Side-chain substitutions in a minibinder for the penicillinase repressor

The target is the bacterial penicillinase repressor: MTQKKQLDPLSDKQREIMDIVWELGEASVFEVREELLKRRQVARNTVRTMMERLEEKGWLRFRVIGRTHFYAALIPREVNLGRRVMDLVNKICGGSPANLMSALINHGDLSEAEIERIEKLLAEAKRDMERKK

The starting design is a 94-residue minibinder: HPKIEQNKKTIEEFRKVKKALLEAGKGVETLEELRAFLKEADKLEAFMVEAVNKMEDQGLMPELPEELNKLVYRMRKGVRKVAKRVKAREAALQ

Modelled complex:
């Protein structure tokens, strides 16, 4: 099995759904909607369509009980975090993590402890992406 | 309508069985016990989800399969809490 296709970026609403599935581990459309309803009104069909698109894009897979699909994340949360960090690096520093760290250090806005935390997060995200291949 | 009363009774029976399952879950301590507990939880989940589908097919009172779906969700959350507790305990003992 080769590496999956490059994944398209998530919209804010798609990200919200992925956060729910990551937190729950596995969820039906009904269960995702129950979590969304705590914050805003949303139709069941709207949630179903969004989860079907996430499955088509390779973010979710499902198992079936009767006619009910229970979705789980195909892409770990840690892999998504690494992509968000790299997107930020690309926007700020032209795609070089070393340039990001140099810019932060040279501005003097961060303590040494904060810089270490950022470095650990970047390294951890890169390792997690490489492990999940 | 007799099917409506039957569905309400079915939901109450599932509520009692879910309560009993989650009460038994409080005593689960080891990974081996967790595996057995999860097998029973999976059986109940399948029965409840199939009942939701049957009630949806009847089309009589949509709030009843919605109520049963909420019961499924609460049970699944309770089962995840048991699994998380037991796995954390086993990790701490290493």
């Amino acid at each position: 099995m080769t590496q999956k296709k490059q994944l398209d970026p998530l919209s804010d609403k798609q990200r919200e759904i992925m956060d729910i599935v990551w937190e729950l581990g596995e969820a039906s459309v009904f269960e995702v909607r129950e979590e969304l309803l705590k914050r805003r009104q949303v139709a069941r069909n709207t949630v179903r369509t969004m989860m079907e698109r996430l499955e088509e894009k390779g973010w979710l897979r499902f198992r079936v009980i009767g006619r009910t699909h229970f979705y789980a994340a195909l892409i770990p949360r840690e892999v998504n975090l690494g992509r968000r960090v790299m997107d930020l690096v690309n926007k700020i520093c032209g795609g070089s993590p070393a340039n990001l760290m140099s810019a932060l250090i040279n501005h003097g806005d961060l303590s040494e402890a904060e810089i270490e935390r950022i470095e650990k997060l970047l390294a951890e995200a890169k390792r997690d992406m490489e492990r999940k291949k | 309508h007799p099917k409506i009363e039957q569905n309400k009774k079915t939901i109450e029976e599932f509520r009692k069985v879910k309560k009993a399952l989650l009460e038994a879950g409080k005593g689960v301590e080891t990974l081996e016990e967790l595996r057995a507990f999860l097998k029973e939880a999976d059986k109940l989940e399948a029965f409840m989800v199939e009942a939701v589908n049957k009630m949806e097919d009847q089309g009589l009172m949509p709030e009843l399969p919605e109520e049963l779906n909420k019961l499924v969700y609460r049970m699944r959350k309770g089962v995840r809490k048991v699994a998380k507790r037991v796995k954390a305990r086993e990790a701490a003992l290493q």

The site on the target combines helical residues (Leu24, Phe30, Glu31, Glu34, Glu35, Arg44), strand residues (Arg63, Ile65, Thr68, Phe70) and loop residues (Glu26, Ala27, Gly66, Arg67). The binder faces it with its second and third helices. All structures and binding effects here are computed, and none has been tested in an experiment. Each mutant carries one substitution in the binder and is compared with the working design, the highest-ranked sequence up to that point.

1. Q: Val49, on the binder's second helix, rests against the target's Ile65, Thr68 and Phe70. For predicted binding, is Val49 to Trp an upgrade or a downgrade? A: A large downgrade. The mutant cannot be placed reliably on the target, probably because a bulky indole does not fit where a compact valine meets the strands.

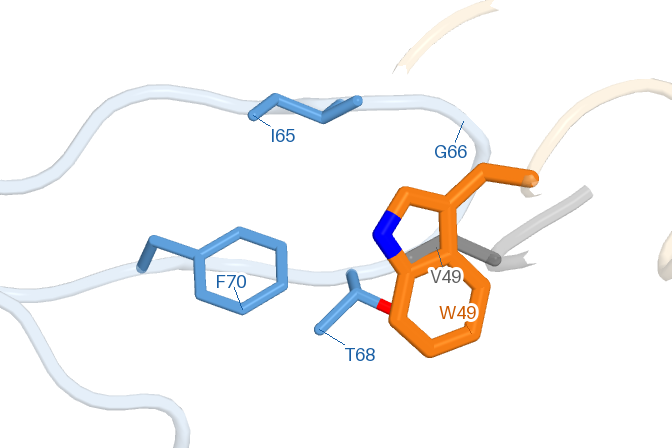
Val49 to Trp, with the old side chain in gray, the new one in orange and target residues Ile65, Gly66, Thr68 and Phe70 in blue. Here and below, any dashes link polar atoms that lie close in one sampled model; the text counts only contacts that most of the models share.

2. Q: One turn along, the binder's Asn53 lies against the target's Arg67 and hydrogen-bonds with it and with Thr68. Would Asn53 to Leu strengthen the modelled grip? A: No, it weakens it greatly, and no convincing complex emerges. Leucine is similar in size, but its side chain cannot form hydrogen bonds, which suggests that this spot needs a polar group.

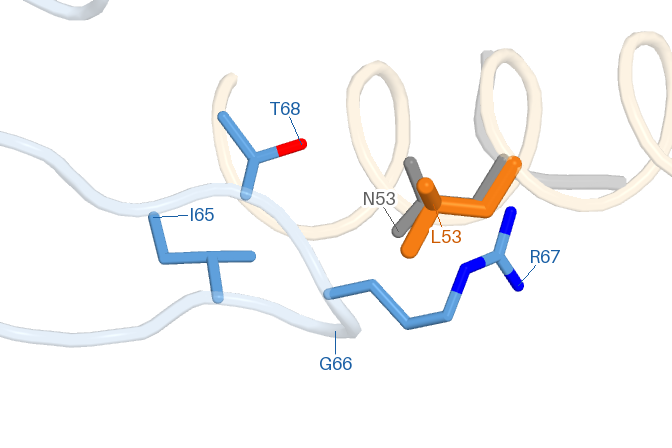
Asn53 to Leu, overlaid on the working design's pose, with target residues Ile65, Gly66, Arg67 and Thr68.

3. Q: Ala46, also on the second helix, only grazes the target's Ile65. Does Ala46 to Ile render the binder less effective in the prediction? A: No, far more effective, and this mutant becomes the working design. Ile46 still just brushes Ile65, while the binder's Val49 loses its contact with target Thr68. A larger hydrophobic side chain plausibly suits this nonpolar neighbor, but the contacts do not explain so large a gain.

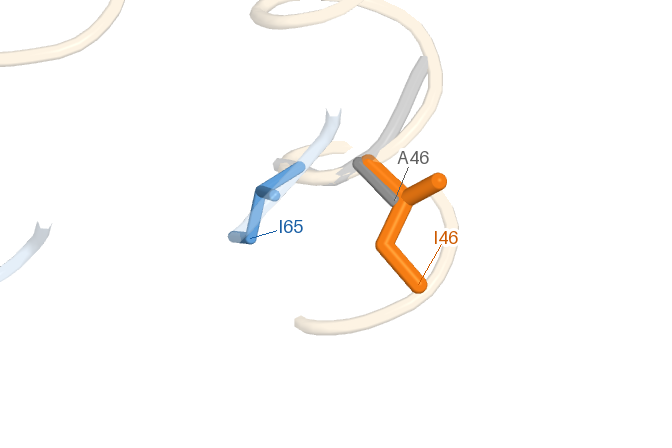
Ala46 to Ile beside the target's Ile65.

4. Q: On the binder's third helix, Arg80 leans on target Leu24 and hydrogen-bonds to the backbone of Glu23 and Leu24. Is predicted binding worse or better with Arg80 to Val? A: Worse, so Arg80 stays. Valine keeps only a faint contact with Leu24. The likely cost is the loss of arginine's reach and its hydrogen bonds to the target's backbone.

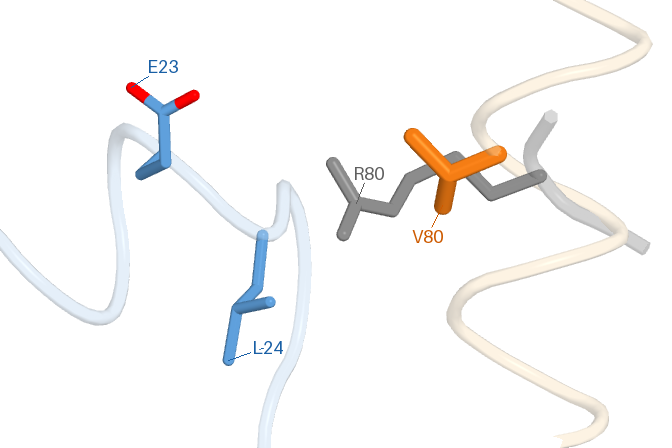
Arg80 to Val with the target's Glu23 and Leu24.

5. Q: In the working design, Glu56 on the second helix forms a salt bridge with target Arg67. Is Glu56 to Gln an upgrade or a downgrade for computed binding? A: A steep downgrade. Gln56 makes no lasting contact with the target. Because glutamine keeps nearly the same shape, the negative charge is probably what matters here.

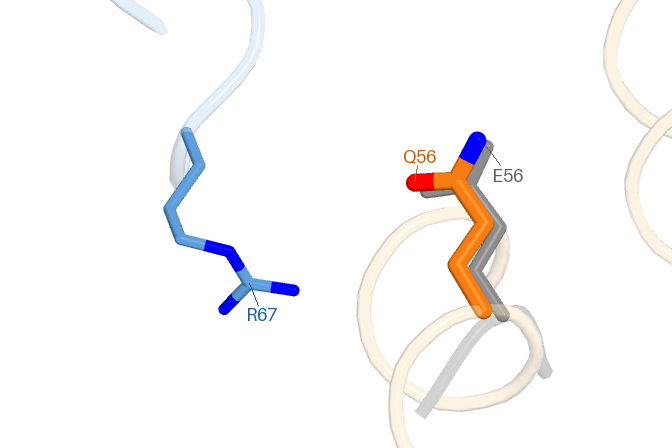
Glu56 to Gln with the target's Arg67.

6. Q: The binder's Glu45, on the second helix, forms a salt bridge with target Arg63 and touches Ile65, though it also sits near the like-charged Glu26. Would Glu45 to Thr strengthen the predicted grip? A: No, it weakens it sharply. Threonine only skims Ile65. The binder's Asp42 now pairs with Arg63, and its Arg80 gains a hydrogen bond to the backbone of target Glu26 and a salt bridge with Glu31. In this design, those gains apparently fail to replace what Glu45 provides.

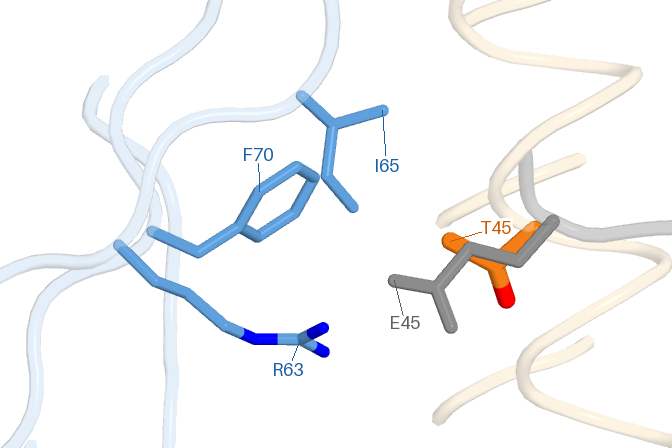
Glu45 to Thr with target residues Arg63, Ile65 and Phe70.

7. Q: Asn69, on the binder's third helix, sits against target Phe30. Does Asn69 to Tyr make the modelled binder less effective? A: Yes, less effective. Tyrosine keeps the Phe30 contact and reaches target Thr68, adding a hydrogen bond there. However, the binder's Asn53 loses its own hydrogen bond to Thr68, and its Tyr73 stops pressing against target Glu35. The larger ring seems to gain its contacts at the expense of existing ones.

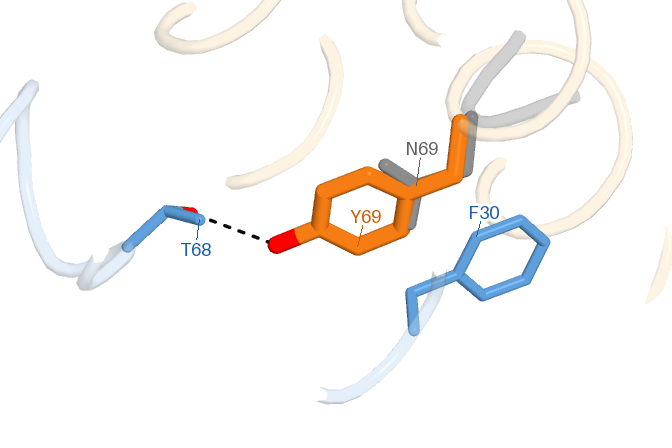
Asn69 to Tyr with the target's Phe30 and Thr68.

8. Q: Arg76, on the third helix, forms salt bridges with the target's Glu26 and Glu31, hydrogen-bonds to the Glu26 backbone and lies against Glu31 and Phe70, close to the like-charged Arg63. Is expected binding worse or better with Arg76 to Ile? A: Far worse, with no dependable bound arrangement. A short, nonpolar side chain presumably leaves both glutamates without their partner.

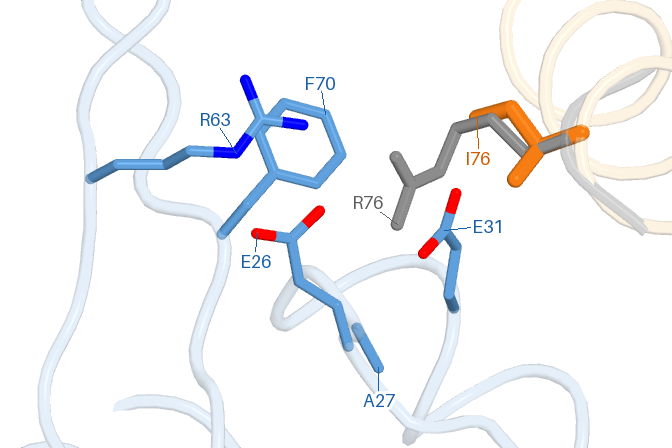
Arg76 to Ile, overlaid on the working design's pose, with target residues Glu26, Ala27, Glu31, Arg63 and Phe70.

9. Q: Glu45 to Asp keeps the charge but shortens the binder side chain that meets target Arg63 and Ile65. Is that a predicted upgrade or downgrade? A: A major downgrade. Asp45 misses the salt bridge and scarcely reaches Ile65. The binder's Arg76 also loses its hydrogen bond to the backbone of target Glu26 and its close fit against Glu31. Charge alone appears insufficient without glutamate's extra length.

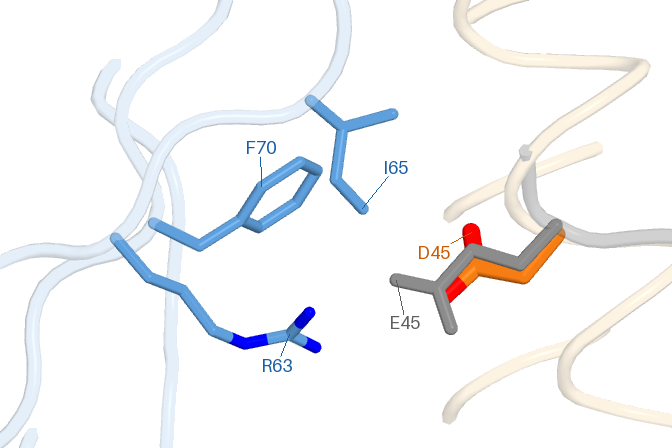
Glu45 to Asp with target residues Arg63, Ile65 and Phe70.

10. Q: In the working design, Val49 nestles against the target's Ile65 and Phe70. Would Val49 to Phe tighten the computed grip? A: No, it loosens it drastically, and the mutant has no trustworthy position on the target. Phenylalanine is hydrophobic yet fares like tryptophan, so limited room is the likely explanation for both.

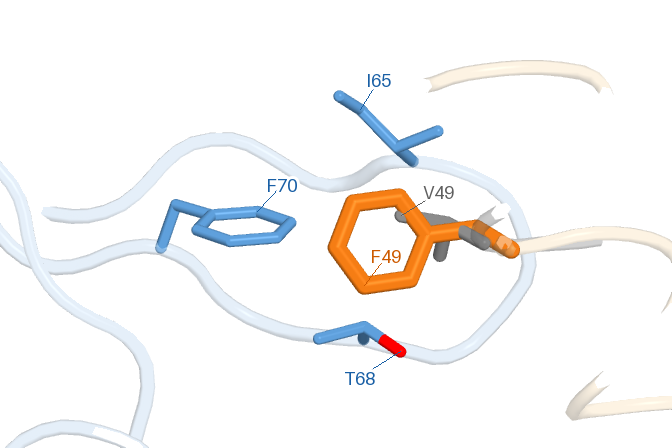
Val49 to Phe with target residues Ile65, Thr68 and Phe70.

11. Q: Tyr73, on the binder's third helix, lies across the target's Leu24, Glu31, Glu34 and Glu35 and hydrogen-bonds to the last of these. Does Tyr73 to Lys leave the binder less effective in the model? A: Yes, much less, and no credible complex forms. A positive charge might seem a natural match for these glutamates, but it apparently cannot stand in for tyrosine's broad ring and hydroxyl.

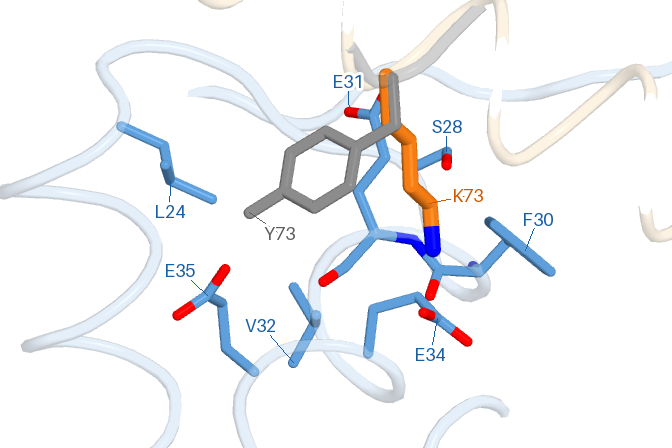
Tyr73 to Lys, overlaid on the working design's pose, with target residues including Leu24, Glu31, Glu34 and Glu35.

12. Q: One turn earlier, the binder's Lys70 runs alongside target Phe30 and Glu34. Is predicted binding worse or better with Lys70 to Asn? A: Worse. Asparagine makes only glancing contact with either residue. Lysine's long chain probably covers the Phe30 ring better, and its charge may suit the acidic surroundings.

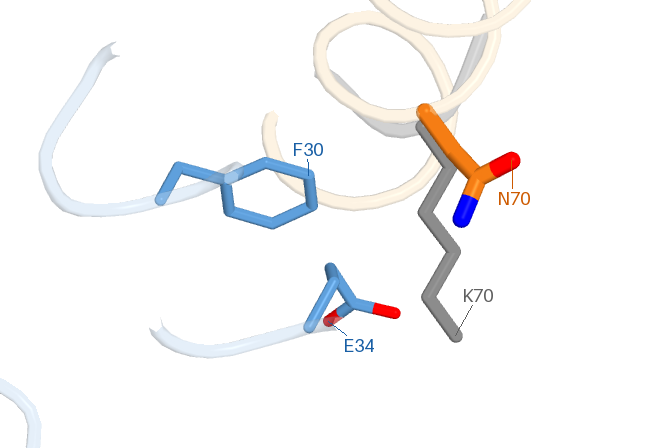
Lys70 to Asn with the target's Phe30 and Glu34.

13. Q: The binder's Arg35, on the second helix, has no persistent contact with the target. For modelled binding, is Arg35 to Glu an upgrade or a downgrade? A: An upgrade, and it joins Ile46 in the working design. The new glutamate also stays out of the interface, although the binder's Val49 regains its contact with target Thr68. Long-range electrostatics or a small shift of the helix could contribute, but direct contacts offer no explanation.

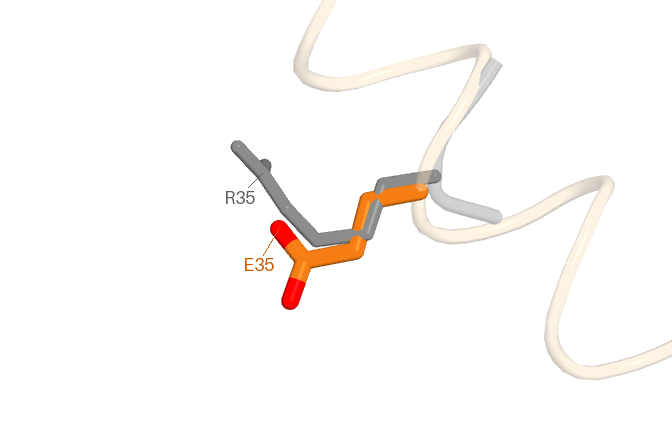
Arg35 to Glu on the binder, with no target residue near enough to be drawn.

14. Q: The binder's Asn53 still touches target Arg67 and hydrogen-bonds with both Arg67 and Thr68. Would Asn53 to Ser strengthen the expected grip? A: No, it weakens it. Serine stays against Arg67 and bonds to its backbone, but the other hydrogen bonds disappear. Elsewhere, binder residues Glu56, Lys70 and Tyr73 lose contact with target Arg44, Glu34 and Leu24, respectively. A small polar side chain seems to do only part of asparagine's job.

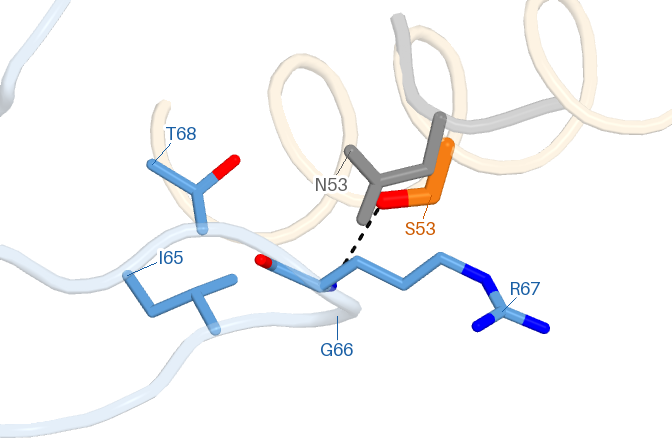
Asn53 to Ser with target residues Ile65, Gly66, Arg67 and Thr68.

15. Q: With Glu35 now in the binder, its Glu45 still pairs with target Arg63, touches Ile65 and sits near Glu26. Does Glu45 to Thr render this design less effective in the prediction? A: No, it is about equally effective, and the working design keeps Glu45. Threonine lightly touches target Ile65 and Phe70. The binder's Asp42 and Arg80 gain the same contacts as in mutant 6, while its Glu56, Lys70 and Tyr73 lose the same ones as in mutant 14. The cost of threonine thus seems to depend on binder position 35, though the contacts do not show why.

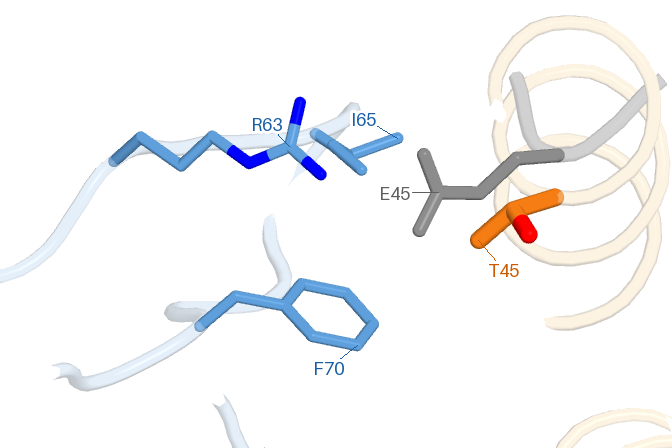
Glu45 to Thr beside the target's Arg63, Ile65 and Phe70.

16. Q: The binder's Tyr73 still spans the target's Leu24, Glu31, Glu34 and Glu35, with its hydrogen bond intact. In this working design, is computed binding worse or better with Tyr73 to Lys? A: Far worse. Again the mutant finds no reliable placement, suggesting that tyrosine's contacts matter with either charge at binder position 35.

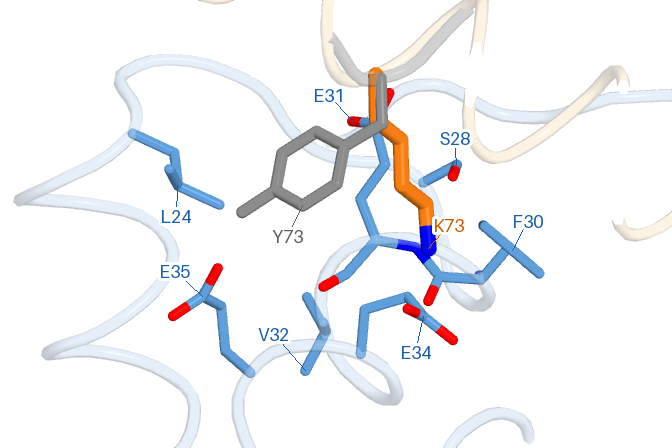
Tyr73 to Lys, laid onto the working design's pose, among target residues including Leu24, Glu31, Glu34 and Glu35.

The best design overall carries Ala46 to Ile and Arg35 to Glu, has a confidently modelled interface and is predicted to bind far better than the start: HPKIEQNKKTIEEFRKVKKALLEAGKGVETLEELEAFLKEADKLEIFMVEAVNKMEDQGLMPELPEELNKLVYRMRKGVRKVAKRVKAREAALQ

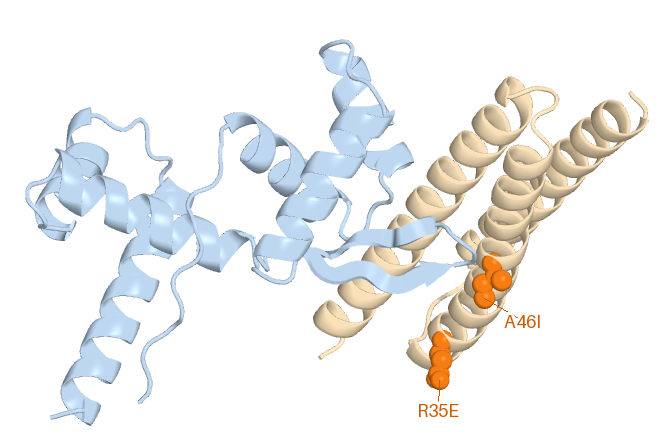
The final complex, with the target in pale blue, the binder in pale orange and its substituted side chains, Glu35 and Ile46, as orange spheres.

So what does this target want from a binder? On the second helix, the predictions favor a compact Val49 against the target's Ile65, Thr68 and Phe70, with a hydrophobic Ile46 that also settles against Ile65 in the final model. They favor Asn53 for hydrogen bonds to target Arg67 and Thr68, and a negative Glu56 facing target Arg44 and Arg67. Away from the interface, glutamate is preferred to arginine at binder position 35. Glutamate is also the dependable choice at binder position 45, where it reaches target Arg63; threonine matches it only once Arg35 to Glu is present.

On the third helix, the predictions favor an aromatic Tyr73 across the target's helical face and a long, positive Arg76 for target Glu26 and Glu31. A modestly sized Asn69 and the long side chains of Lys70 and Arg80 support them. The changes to avoid in the binder are large rings at 49 or 69, shorter side chains at 70 or 80, aspartate at 45, lysine at 73, and substitutions that remove hydrogen bonds at 53 or charge at 56 and 76.